The target is a thioredoxin-dependent peroxiredoxin: MKLIRHTTAAAILATLCLAAEVPQAGQPAPDFSLPSQEGPNVSLKQFHGKWVVLYFYPKDMTQGCTIEAHNFQQDLPKYTSANAVIVGVSVDSTDSHKEFCTKESLTFKLLADTDKKVVDSYGSLGSRGVASRNTFLIDPAGKIAKVWTGVNPGKHSEEVLAALGAMK

The starting nanobody, numbered sequentially along its chain: EVQLVESGGGLVQPGRSLTLSCAASGFSVSNAVLGWYRQAPGKQRELVAAIHGSSIYYADSVKGRFTISRDNAKNSIYLQMNSLRPEDTALYYCARYVDDPDGFYNVWGQGTQVTVSS

The predicted pose of the binder on its target:
């Protein structure tokens, strides 16, 4: 009888779920609690009632990441007016984030995921051990409203603002 | 093959100007994330200016004095350095930042020396 062999085939397909899967719009955002450049841990729960632009980026003080952070900072009054906060995440340390924020006059939170667990839970851990450039727009109830993968740093704040405006 | 070749460095007096050039091959500069870095003796490499599409960044130490630009027809970027100071003395590198699903990496040029002294 072939019944046992069919069960084995189904088990093989289940192992494909180990690939870093990016959470999709409509799903609850994976939880997090990570230290920021300012010290105390920042959690997703703290932003209940606000839109959260959670963006992952590879490394502090590189040209792509610096352009992206500057554009978010320039647009910060527009995000505040839309009841939204910007939260950046990389695998860099809190000391690196503090240096980056000081050097570039950034006032939004940068979270240090040195254990890479949060980056991985968002399907955003690249094979070189740093975060991929992905962004998750999280609604005030903690649900993912929109996902961008492989973003272009120079245009990204504009496209997030446009999406946020279309949802209000 | 992706290559970046810097030129235009030299010895100049304080207050003078230089233009650095970076000729790219193997990719188009029009949509690339490109930057100028510098490394002073005994210091780590630091980002000075960057360009991606219409977005431009300058480090505070050079803002108002340096201008980054791109020429798509020549597949090149430039750094116009005005009002040069002794603290601008460094080896200047052009870099392409590549950001893909696996992470990121840079492609570096060999660098061009800028020395500002009286």
């Amino acid at each position: 009888m072939k019944l046992i062999r069919h069960t084995t085939a189904a088990a093989i397909l289940a192992t494909l779920c180990l690939a870093a899967e990016v959470p999709q719009a409509g799903q609850p955002a994976p939880d997090f609690s990570l230290p920021s450049q300012e010290g105390p841990n920042v959690s997703l729960k703290q932003f209940h009632g606000k839109w959260v632009v959670l963006y992952f980026y590879p490394k502090d003080m590189t040209q792509g990441c610096t352009i992206e952070a500057h554009n978010f900072q320039q647009d910060l009054p527009k995000y505040t007016s839309a009841n939204a906060v910007i939260v950046g995440v990389s695998v860099d340390s809190t000391d690196s984030h503090k240096e980056f924020c000081t050097k570039e006059s950034l006032t939004f939170k940068l979270l240090a995921d040195t254990d890479k667990k949060v980056v991985d839970s968002y399907g955003s851990l690249g094979s070189r051990g740093v975060a991929s450039r992905n962004t998750f727009l999280i609604d005030p109830a903690g649900k993912i409203a929109k996902v961008w993968t492989g973003v272009n740093p120079g245009k990204h704040s504009e496209e997030v603002l446009a999406a946020l405006g279309a949802m209000k | 093959e992706v290559q970046l070749v810097e030129s235009g460095g030299g010895l100049v007096q304080p207050g003078r100007s230089l233009t650095l050039s970076c000729a790219a091959s193997g990719f188009s500069v029009s949509n690339a994330v490109l930057g100028w870095y510098r490394q002073a003796p005994g210091k780590q490499r630091e980002l000075v200016a960057a360009i991606h599409g219409s977005s431009i960044y300058y480090a505070d130490s050079v803002k108002g004095r340096f201008t980054i630009s791109r020429d798509n027809a020549k597949n090149s970027i430039y750094l116009q350095m005005n009002s040069l100071r002794p603290e601008d003395t460094a080896l200047y590198y052009c870099a392409r930042y590549v950001d893909d699903p696996d992470g990121f990496y840079n492609v570096w040029g060999q660098g061009t020396q800028v020395t500002v002294s009286s």

All structures and binding outcomes here are computed predictions, not measurements.

The first mutant has serine in place of Val33 in CDR1 and phenylalanine in place of Ala50 in CDR2, and it is predicted to bind far more weakly than its parent, the starting design. In the parent, both residues rest against the target's Gln63, with the valine also reaching Pro153 and the alanine Ile67. The mutant has no reliable pose, so lost packing and crowding are only plausible explanations, and neither substitution can be singled out.

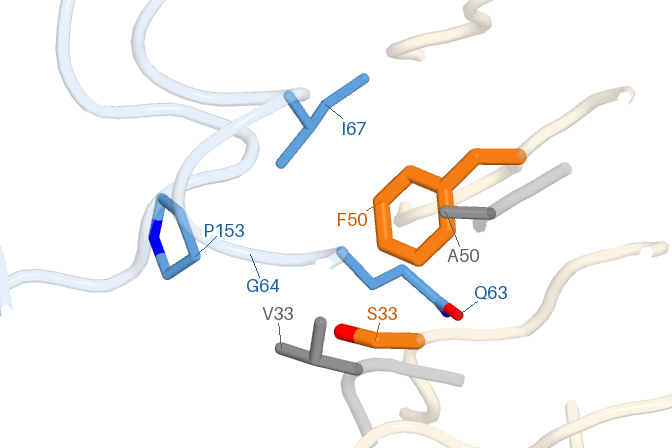
Serine in place of Val33 and phenylalanine in place of Ala50, with old side chains gray, new ones orange, and target Gln63, Gly64, Ile67 and Pro153 blue. Here and below, any dashes link polar atoms that lie close in one sampled model; the text follows the consensus of the predictions, so the two can differ.

With arginine in place of Ala95 in CDR3, the modelled interface deteriorates sharply. The alanine's backbone hydrogen-bonds to target Gln63. The mutant cannot be placed with confidence, but a long, charged side chain may not fit where the backbone comes so close.

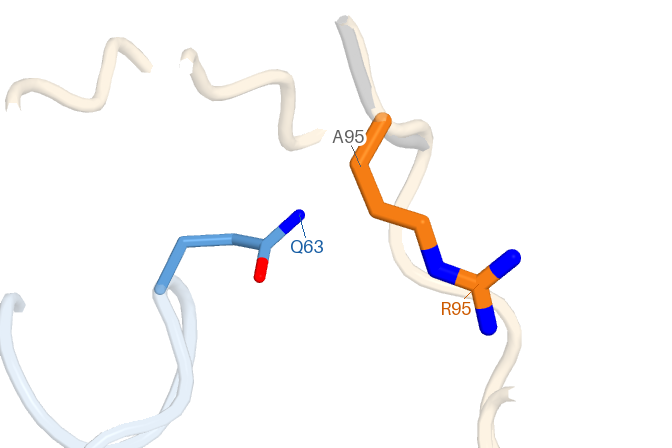
Arginine in place of Ala95, laid onto the parent's pose beside target Gln63.

Serine in place of Gly35 in CDR1 comes out behind in the prediction. The glycine only grazes target Gln63 and the mutant's pose is uncertain, so the contacts explain little. There may be too little room for a side chain.

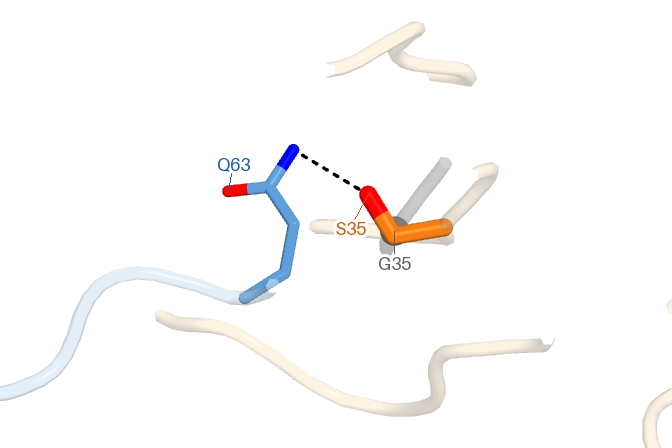
Serine in place of Gly35, near target Gln63.

Serine in place of Val33, now alone, is expected to give a weaker binder. No dependable pose emerges, but a small polar group probably cannot reproduce valine's packing against target Gln63 and Pro153. The setback is smaller than the double mutant's, suggesting that Phe50 adds a penalty there.

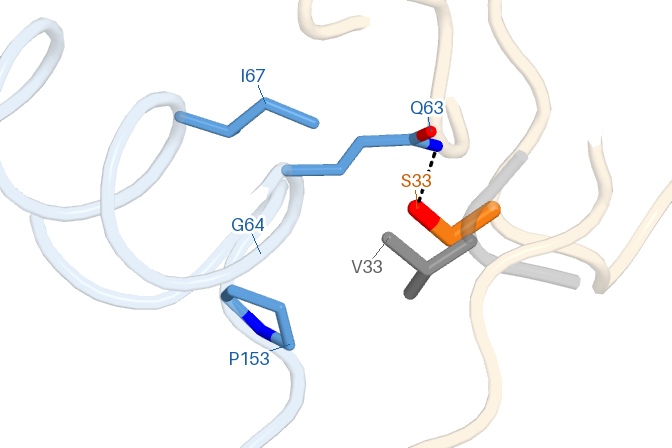
Serine in place of Val33, with target Gln63, Gly64, Ile67 and Pro153.

Glutamate in place of Asp102 in CDR3 leaves predicted binding about the same. Both acids form backbone-to-backbone hydrogen bonds with target Ser127 and Arg128, and both side chains bond to Ser127. A contact that relies so much on the main chain probably tolerates the extra methylene. The parent keeps its aspartate.

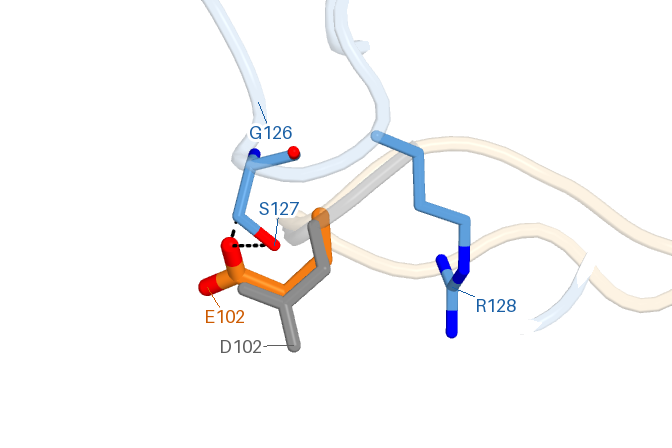
Glutamate in place of Asp102, beside target Gly126, Ser127 and Arg128.

With methionine in place of Asp99 in CDR3, the modelled interaction gets weaker. The aspartate lies against target Arg133 and forms a salt bridge with it. Neutral methionine cannot pair with that charge, a likely reason for the decline, although its own contacts are uncertain.

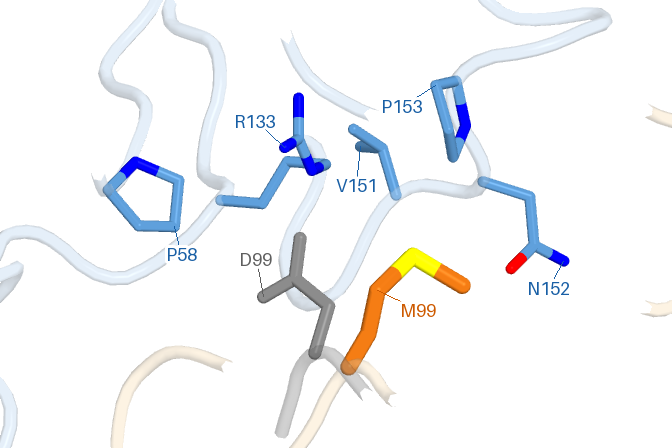
Methionine in place of Asp99, with target Pro58, Arg133, Val151, Asn152 and Pro153.

A mutant with valine in place of Gly103 in CDR3 falls far behind in the prediction. The glycine merely brushes target Arg128 and Val130, and the mutant has no trustworthy pose, so contacts do not account for the loss. Perhaps the loop needs a backbone shape that a β-branched residue resists.

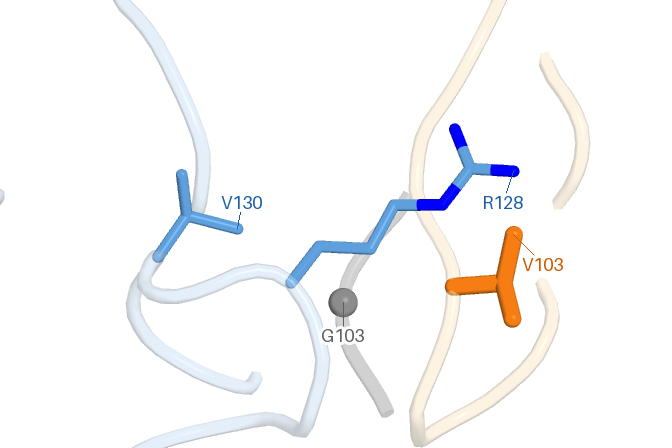
Valine in place of Gly103, near target Arg128 and Val130.

With isoleucine in place of Val33, the modelled interface improves, and this mutant becomes the parent. Isoleucine packs against the same target residues, Gln63 and Pro153, and the binder's His52 gains a hydrogen bond to target Asn152. Serine, valine and isoleucine rank in order of nonpolar bulk, suggesting that this spot rewards fuller packing.

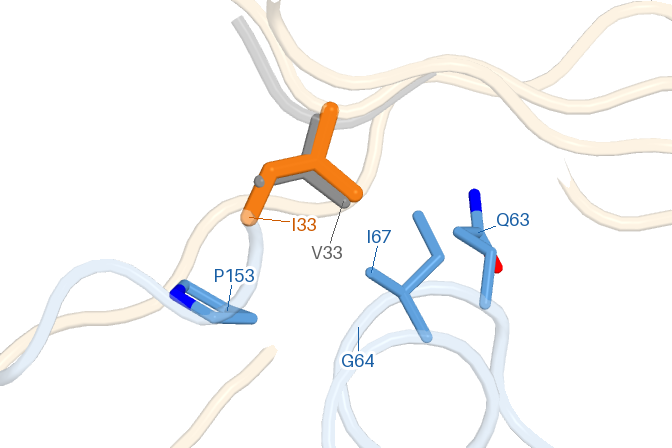
Isoleucine in place of Val33, with target Gln63, Gly64, Ile67 and Pro153.

Lysine in place of Tyr57 in CDR2 is expected to make a much weaker binder. The tyrosine lies against the target's helical residues Thr66, His70 and Glu104, and hydrogen-bonds to that glutamate. Lysine could in principle pair with the acid, but no convincing pose results. The ring's broad surface probably matters more than a complementary charge.

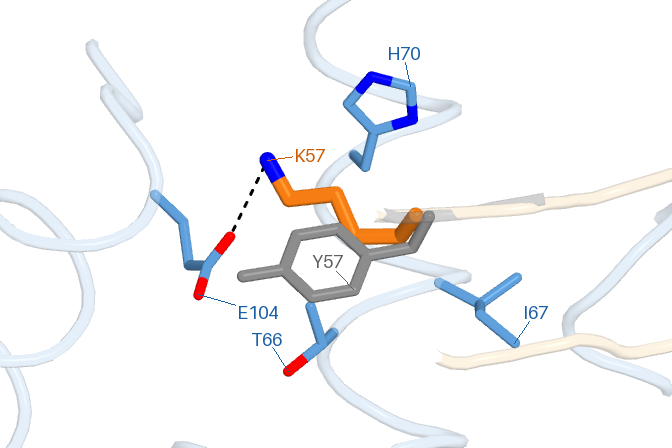
Lysine in place of Tyr57, with target Thr66, Ile67, His70 and Glu104.

With glycine in place of His52 in CDR2, the nanobody is predicted to bind more weakly. Histidine covers target Asn152 and Pro153 and hydrogen-bonds to Asn152 and the Gly154 backbone, whereas glycine scarcely reaches Ile67 and Gly154. Losing hold of this loop is the likely cost. The binder's Asp102 also loses its main-chain pairing with target Ser127.

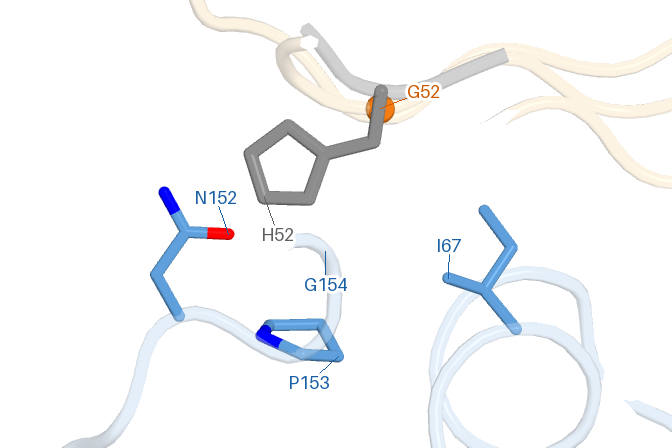
Glycine in place of His52, with target Ile67, Asn152, Pro153 and Gly154.

Aspartate in place of Tyr97 in CDR3 strengthens the modelled interaction and is carried forward. The tyrosine spreads over target Thr62, Gln63 and Gly64 and hydrogen-bonds to Arg133. Aspartate still packs against Gln63, but now bonds to it and to the Gly64 backbone. These residues begin a target helix, where exposed backbone amides often suit a carboxylate. That may outweigh losses elsewhere, including binder Asp99's packing against target Arg133 and binder Pro101's backbone bond to target Ser132.

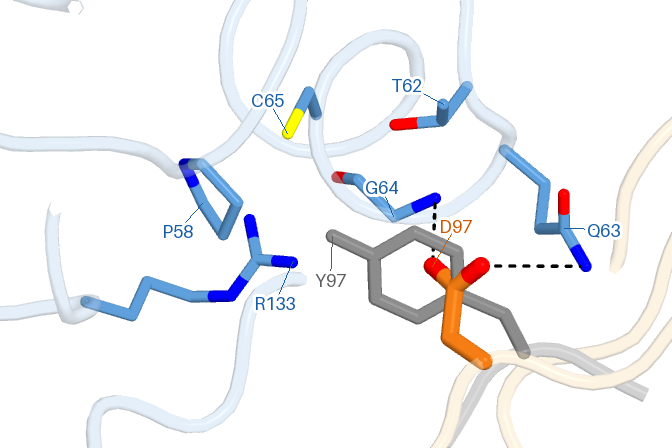
Aspartate in place of Tyr97, with target Pro58, Thr62, Gln63, Gly64, Cys65 and Arg133.

Asparagine in place of His52, together with histidine in place of Asp97, comes out behind in the prediction. Asn52 holds on to target Gly154 but gives up Asn152 and Pro153. His97 still touches target Gln63 and bonds to Arg133, but lacks the hydrogen bonds to Gln63 and Gly64. Either substitution, or both, could be responsible.

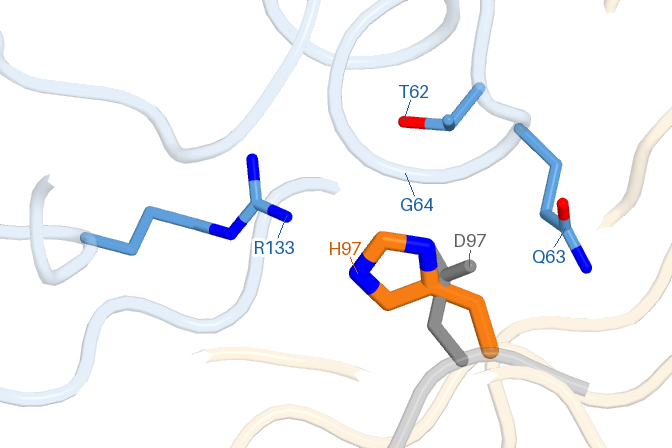
Histidine in place of Asp97, with target Thr62, Gln63, Gly64 and Arg133.

The mutant with phenylalanine in place of Arg96 in CDR3 is predicted to bind more tightly and becomes the parent. Both side chains make only marginal contact with target Gln63, so direct contacts do not explain the gain. The binder's Asn106 acquires a hydrogen bond to that glutamine while Asp97 loses its own, hinting that the loop settles differently.

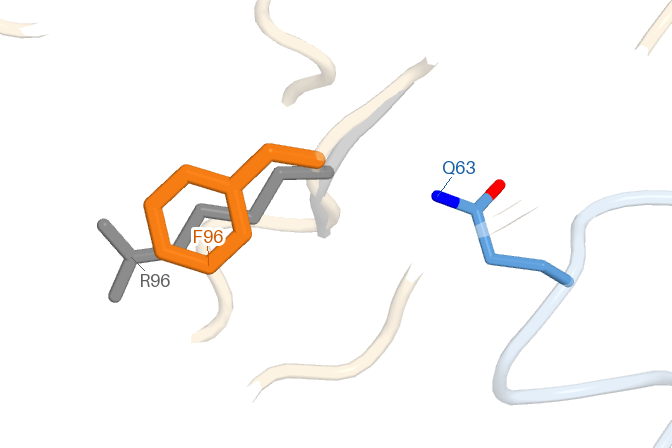
Phenylalanine in place of Arg96, near target Gln63.

With lysine in place of Pro101 and glutamine in place of Asn106, both in CDR3, the modelled interface improves, and both are kept. The proline only skims target Ser132, whereas Lys101 bonds through its backbone to target Ser127. The longer Gln106 retains the bond to target Gln63 and adds packing against Thr62. Binder Asp97 regains its bond to Gln63, although it and Asp99 lose salt bridges to target Arg133. The gain cannot be assigned to either substitution alone.

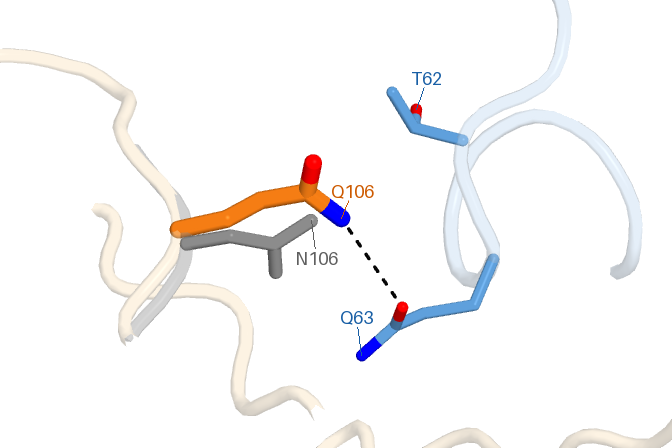
Glutamine in place of Asn106, with target Thr62 and Gln63.

Proline in place of Ala95 comes out about level in the prediction, so the parent stays. The backbone bond to target Gln63 survives. The binder's Gly35 gains a bond to that glutamine while Tyr37 and Gln106 lose bonds to it, changes that may roughly cancel. Compact proline seems to fit where arginine does not.

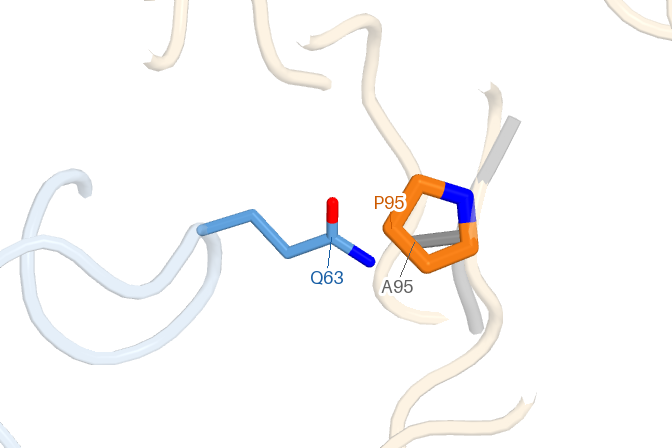
Proline in place of Ala95, beside target Gln63.

The best design overall therefore carries Ile33, Phe96, Asp97, Lys101 and Gln106. Its interface is confidently modelled, and it is expected to be a far stronger binder than the starting nanobody.

Its sequence is: EVQLVESGGGLVQPGRSLTLSCAASGFSVSNAILGWYRQAPGKQRELVAAIHGSSIYYADSVKGRFTISRDNAKNSIYLQMNSLRPEDTALYYCAFDVDDKDGFYQVWGQGTQVTVSS

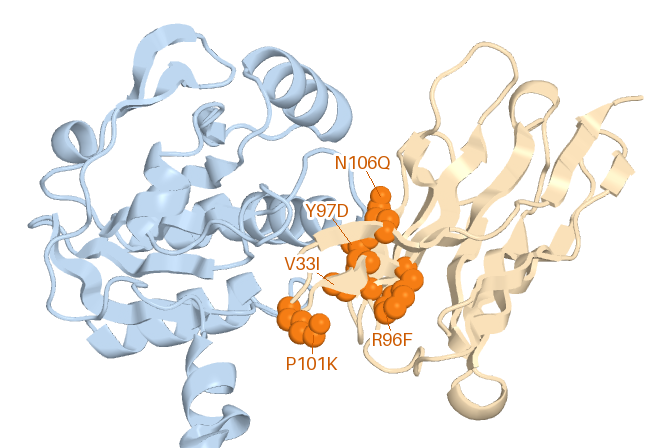
The final complex, with the target pale blue, the binder pale orange, and side chains that differ from the start as orange spheres.

The predictions favor a binder that surrounds the target's Gln63. On the binder, that means nonpolar packing from Ile33, Leu47 and Ala50, and hydrogen bonds from framework Tyr37, a short acid at 97, an amide at 106 and the backbone at 95. To either side, they favor histidine at 52 against the target's Asn152 to Gly154 loop and tyrosine at 57 against its helices. CDR3 completes the interface, laying Phe104 on target Pro58 and Thr62 and offering the backbone of residues 101 to 103 to target Ser127. Phenylalanine is preferred to arginine at 96, probably for indirect reasons.

The predictions disfavor serine at binder position 33, removing the rings at 52 or 57, replacing the glycines at 35 or 103, and large side chains at 95 and probably 50. Methionine at 99 also fares poorly in the starting design, although the best design does without that position's salt bridge.